Biochemist: What is the starting design, and how does it sit on its target?

The target, a putative regulatory protein from the Pseudomonas syringae group: MSVYEYADYSFTEVEAVAIFHKMTGVDLDIMNYPRGKFLYRQEICSFDNSFVCSSSSLTERNYGLKNELDGFLVTCPQTGSLTWKTISSTYKANPGTLAIYDQREVLTTTFSEGIRSKTLLIDNSEILKYLTLILGHEPKARIRFHNSKVETWEIQHFINLISMFLTYVRNSKISPKSVADSLMESLVGFLLHNVSNSYTSIITETEKYQKTTPYDIKHAAEFMESNTNPDLTIGDVATFAGISVRSLQVGFKRYKNMTPIQFLRQQRLAKARDILLQTGLVQTPQHAAFQVGFLNYQLFCKYYLKSFGEHPKTTYQRANR

The starting binder: DREERIEELLEEMAELLEKIAELIRSSGTSDKDERKEKHKEYQELVDAFEKKAKKYQKVEKKS

This is the structural model for those sequences.
Amino acid sequence: MSVYEYADYSFTEVEAVAIFHKMTGVDLDIMNYPRGKFLYRQEICSFDNSFVCSSSSLTERNYGLKNELDGFLVTCPQTGSLTWKTISSTYKANPGTLAIYDQREVLTTTFSEGIRSKTLLIDNSEILKYLTLILGHEPKARIRFHNSKVETWEIQHFINLISMFLTYVRNSKISPKSVADSLMESLVGFLLHNVSNSYTSIITETEKYQKTTPYDIKHAAEFMESNTNPDLTIGDVATFAGISVRSLQVGFKRYKNMTPIQFLRQQRLAKARDILLQTGLVQTPQHAAFQVGFLNYQLFCKYYLKSFGEHPKTTYQRANR
Amino acid sequence: DREERIEELLEEMAELLEKIAELIRSSGTSDKDERKEKHKEYQELVDAFEKKAKKYQKVEKKS
């Protein structure tokens, strides 16, 4: 079971906030010191490399970071506002909006006086974990989130998830791994599906096709294994299985760790070898390649050698002496 | 007894959180109108969780 740390704490000095957050792996650089009374309250739960929190502040707070964080900050102000600066721009989020930014790109963040907010700091490793599951392979580029409009009722889902989790952990003292995993799956799912990002189009397309089951792929594979038609296409296989060609390709990669065309080629090579091993069945190795659907004999020989470690002529000569 | 009731309420709260996670996961990247229709079901689960949390607080205070 993962270690989870819950705290509900009020701070009367900004330096104490920085000291506390250093223990969470966030080394804050205090950019302004309040002249009057400072009061900041934070209810937080840290888990692994991430945290969720609910916070309020009477005083404006302006922070930079002293350390590098490989993660994203997601904040929904409920009152007040949030401003953050990058090298190129300044951005602002008001109540009823969602702020999301990459910690590697942000120079400073300003939390207005009177702000109340719900916040997630999510480590990039959690994004990669779930994105890999969706895509079926490790992403090649770092995700970029777009500051596009998210519907107010969708933002309420984010707020409610954090609120409910903090209520649960406050009362239970030790959060079970299954509850924390469910929260993380929900929060990451929200970010990936409801916030426009550099993978939005790929995620949408992939999930349209992920309704295929292991049974669908097994069914397609059995069809390819049993079908003797040398003109069989991957389109024919997809039609038989009742799924699109793209779904067949995604499913084969997921469940068979190869493409459908690679699988079909393996079946054709195996059938050609069976033919070559039968005395007198064909006059030449080229006839065997043609019978199983190869139109290019040189390409057939290349794949045959790779699969069986000998040239098809050698197999033929041995069986037809 | 009181400890058994507390454990039951915490388990029920955890189950509601898991149901909410499943609802979000099953919604996927549905179009905007489909997500809005499922919002009502989501809100009912949130209301149920809040009722359990209030009952937990009540049981915690009885002694």

Structural biologist: It is a 63-residue, two-helix minibinder with no reliable placement on the target. Structures and binding effects alike are computed by a model, not measured.

Biochemist: The first step is Y42F, in the binder's second helix. What happens?

Structural biologist: Y42 has no dependable contacts to begin with, and computed binding stays level. Removing the hydroxyl leaves the placement uncertain, so the start remains the incumbent, the best design so far.

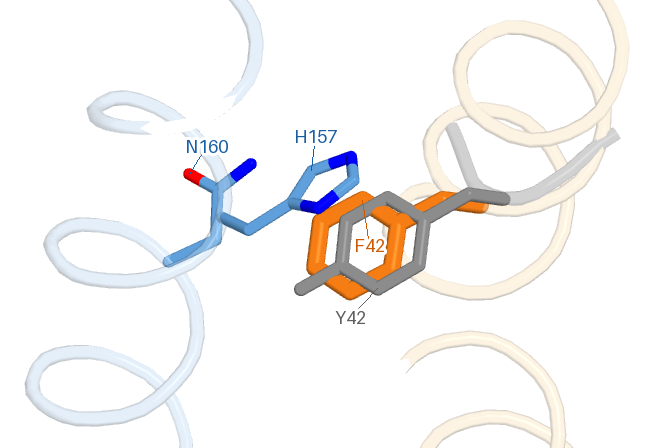
Y42F near target H157 and N160, with the old side chain gray, the new one orange and target residues blue. Dashes in these pictures mark polar contacts in a single prediction; some don't hold up in repeat predictions, and the text doesn't count them.

Biochemist: And I24F/Y42F, which adds a replacement in the first helix?

Structural biologist: Neither old residue has an assignable partner. The modelled interaction gets stronger, and both replacements carry forward. The binder now settles: F24 lies against target H157, L161, G189 and F190, its backbone hydrogen-bonding to H193, while F42 meets H157, N160, L161 and M164. Since Y42F alone changes little, I24F makes the difference, probably by filling a largely nonpolar patch. Whether it needs F42 is untested.

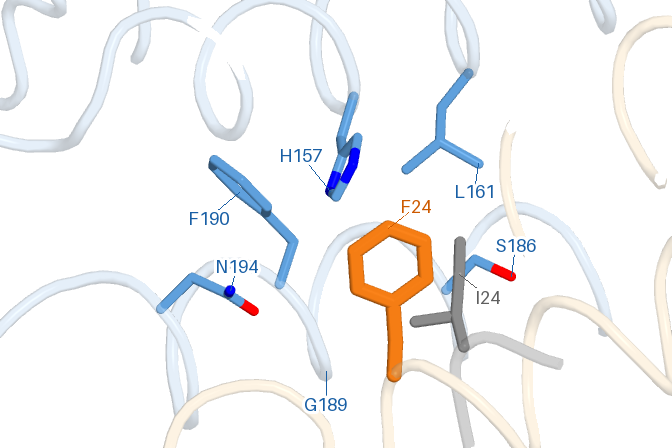
I24F with target H157, L161, G189 and F190.

Biochemist: What about F24S?

Structural biologist: This removes the ring from that patch. The variant scores below the incumbent and has no dependable placement. Serine is presumably too small and polar to fill the space, so F24 stays.

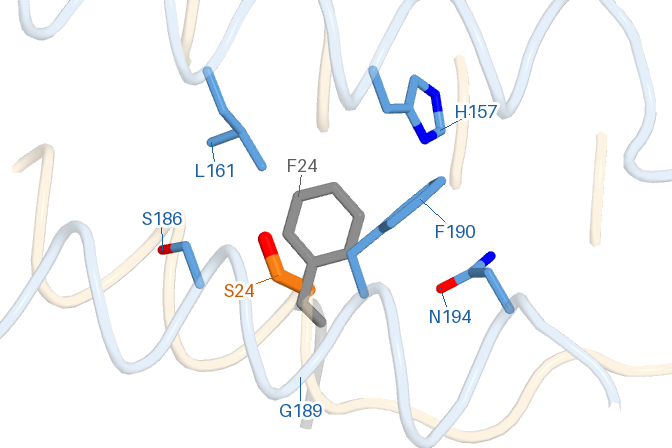
F24S with target H157, L161, G189 and F190.

Biochemist: Next is S27V/F49D, one in each helix.

Structural biologist: S27 grazes target H193 and N194, and F49 rests on M164 and Y168. Computed binding goes down, the placement becomes uncertain, and neither is kept. Putting a charge against nonpolar side chains is a plausible cause, but the two replacements cannot be separated.

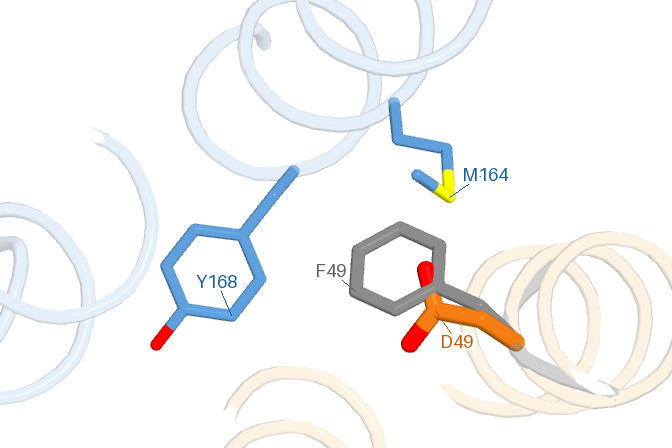
F49D with target M164 and Y168.

Biochemist: How does A21K fare, in the first helix?

Structural biologist: A21 only brushes target S182 and S186. With lysine, the modelled interaction gets stronger, giving a new incumbent. K21 hydrogen-bonds to S182, lies along E185 and S186, and forms a salt bridge with E185. Its length and positive charge seem to suit this polar spot. The binder also shifts, which may contribute: its R25 leaves E185 for target R246, its E11 pairs with R265, and its E7 reaches L299.

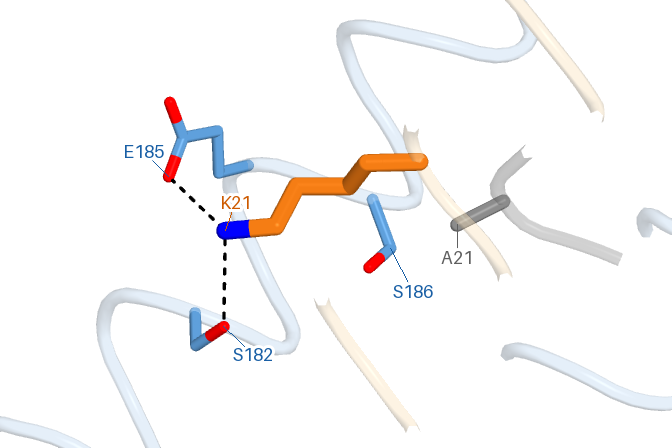
A21K with target S182, E185 and S186.

Biochemist: Then R25L, one turn along?

Structural biologist: R25 leans on target H193 and R246, close to the latter's positive charge. Leucine scores far below the incumbent, with no reliable placement, so arginine stays. Relieving the repulsion evidently isn't enough; arginine's reach and polar tip may matter more.

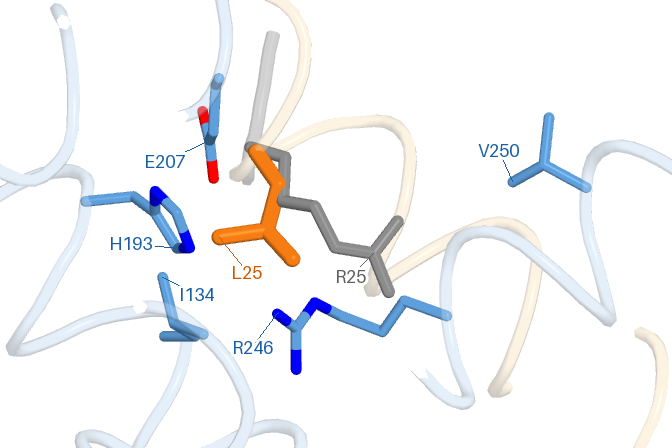
R25L with target H193, E207 and R246.

Biochemist: What does Q43L do in the second helix?

Structural biologist: Q43 hydrogen-bonds to target N160. Computed binding goes up sharply, and L43 joins the incumbent. Yet leucine hardly reaches N160, so the contacts don't explain the gain. Its preference for helices might help.

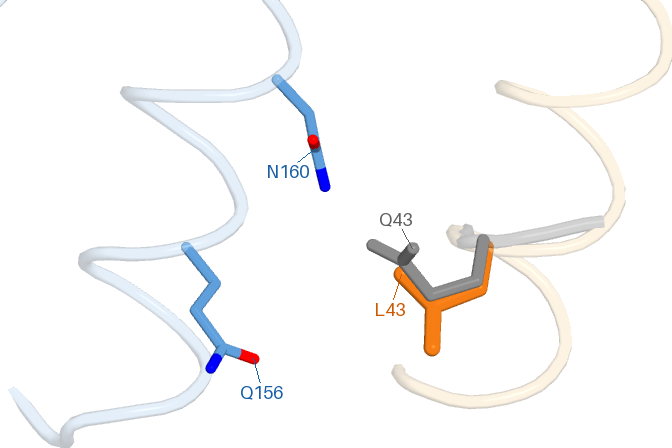
Q43L with target Q156 and N160.

Biochemist: And F24R/E50P?

Structural biologist: F24 now contacts target H157, L161, S186, G189, F190 and N194, while E50, in the second helix, skims S163, M164 and T167. The modelled interaction gets much weaker, no placement is trustworthy, and both are dropped. Either could be responsible: arginine brings charge into a nonpolar patch, and proline tends to break helices.

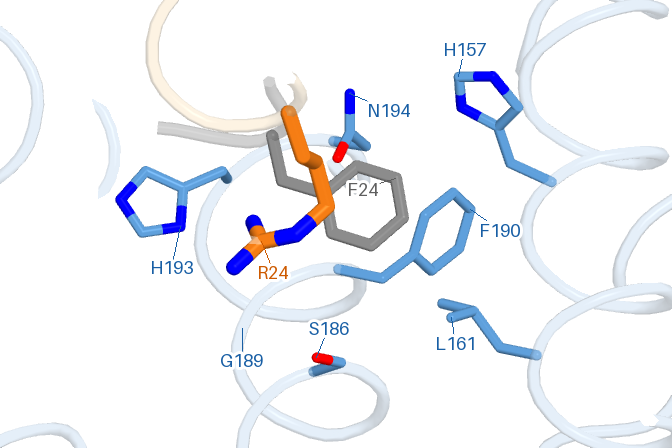
F24R with target H157, L161, G189 and F190.

Biochemist: What follows from L17Q, in the first helix?

Structural biologist: L17 sits against target S182 and L183. Computed binding goes down steeply and the binder loses its defined position, so leucine stays. Glutamine is similar in size, which suggests that this spot needs a nonpolar side chain.

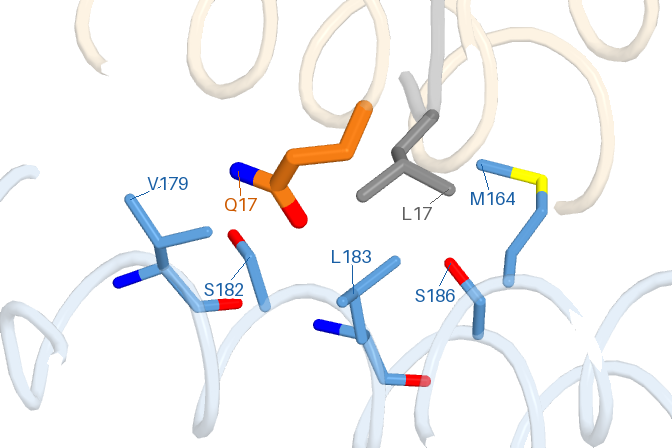
L17Q with target S182 and L183.

Biochemist: E15R reverses a charge on the same helix. Does that register?

Structural biologist: E15 has no consistent target partner, and the variant scores about level with the incumbent. R15 finds none either, which probably explains the indifference. Binder H39 gains a contact with target Q156, but the replacement is not kept.

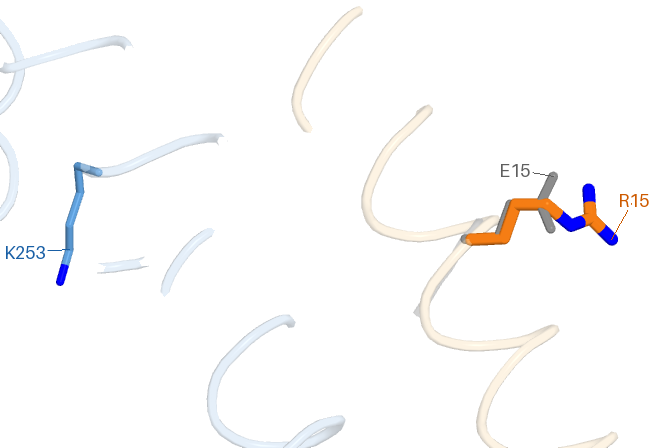
E15R with target K253.

Biochemist: How about K32L/E50M, both in the second helix?

Structural biologist: K32 just reaches target W153, and E50 lightly touches S163, M164 and T167. The pair scores above the incumbent and carries forward. L32 now rests on W153, and M50 fits against all three of its neighbours. Nonpolar side chains likely suit these surfaces better than charges do, though neither replacement can be credited alone.

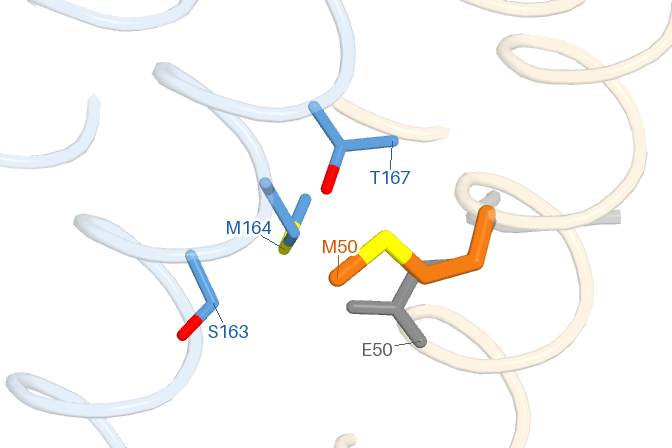
E50M with target S163, M164 and T167.

Biochemist: And E60A, near that helix's end?

Structural biologist: E60 contacts and hydrogen-bonds to S172, in a target loop. Computed binding is essentially unchanged, and the incumbent stands. A60 touches I174 instead, while binder I20 loses contact with target M164. The hydrogen bond appears dispensable.

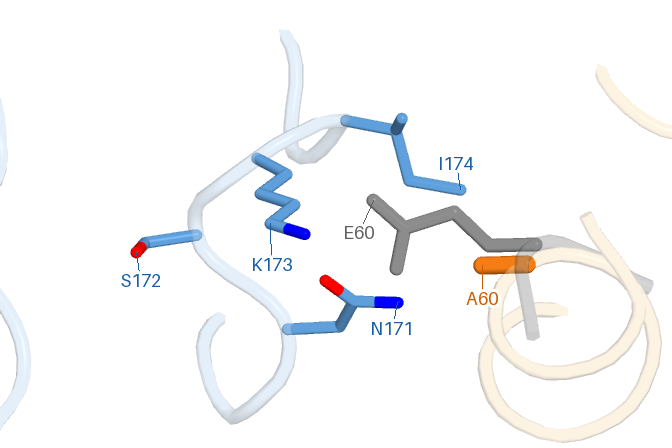
E60A with target S172 and I174.

Biochemist: What about V46S, midway along the second helix?

Structural biologist: V46 lies against target N160 and M164. The modelled interaction gets stronger, so serine is kept. S46 hydrogen-bonds to N160, whose amide may prefer a small polar partner. Other changes could contribute: binder E8 gains a salt bridge with target K302, and binder H39 a hydrogen bond to the backbone of W153. Meanwhile, I20 loses target M164 and F24 loses N194.

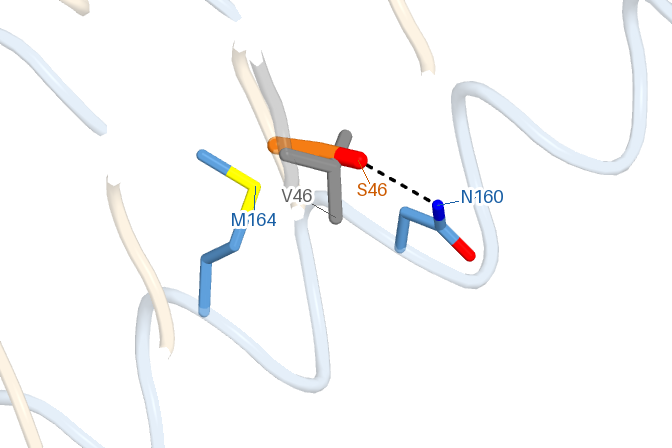
V46S with target N160 and M164.

Biochemist: And G28P, at the end of the first helix?

Structural biologist: G28 has only glancing contact with target H193 and T204. Computed binding holds steady, and proline is not adopted. P28 fits more closely against both, but binder E4 and E8 lose their salt bridges to target K302, and R25 comes off R246. The gains and losses may cancel.

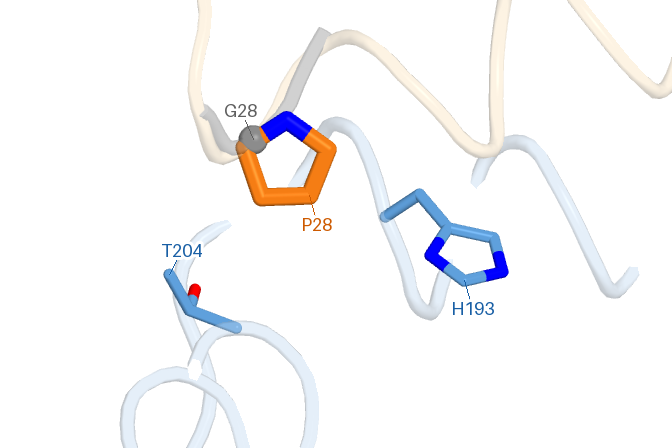
G28P with target H193 and T204.

Biochemist: Which design comes out best overall?

Structural biologist: The one carrying A21K/I24F/K32L/Y42F/Q43L/V46S/E50M. It scores far above the start, and its predicted interface is confident.

Its sequence: DREERIEELLEEMAELLEKIKELFRSSGTSDLDERKEKHKEFLELSDAFMKKAKKYQKVEKKS

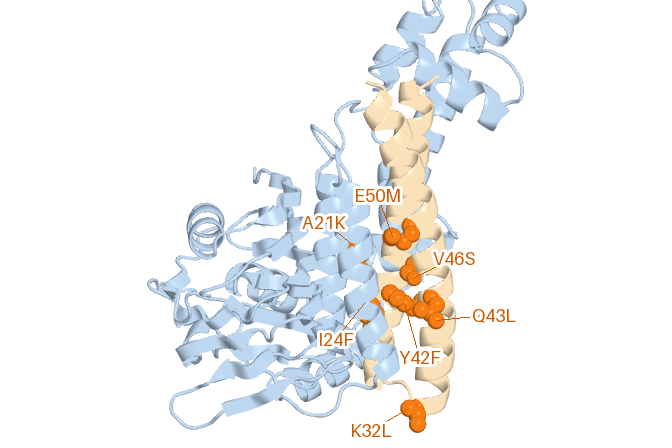
The final complex, with the target pale blue, the binder pale orange and side chains that differ from the start as orange spheres.

Biochemist: So what does this target want from a binder?

Structural biologist: The predictions favor a nonpolar center with polar partners around it. Binder position 24 suits phenylalanine, against target L161 and F190, and position 17 suits leucine, against L183. F42, F49 and M50 extend that surface along the target helix from H157 to Y168, although their individual contributions are unresolved, as is that of L32.

Around the center, the favored binder residues are lysine at 21 for target E185, serine at 46 for N160, and arginine at 25, which pairs with E207 in the final model. Acidic side chains at 4, 8 and 11 meet target K302 and R265. Leucine is strongly preferred to glutamine at 43, for unclear reasons, while the replacements at 15, 28 and 60 make little difference.

The predictions argue against polar replacements at 17 or 24 and against leucine at 25. Aspartate at 49 and proline at 50 are also suspect, though each appears only alongside another replacement.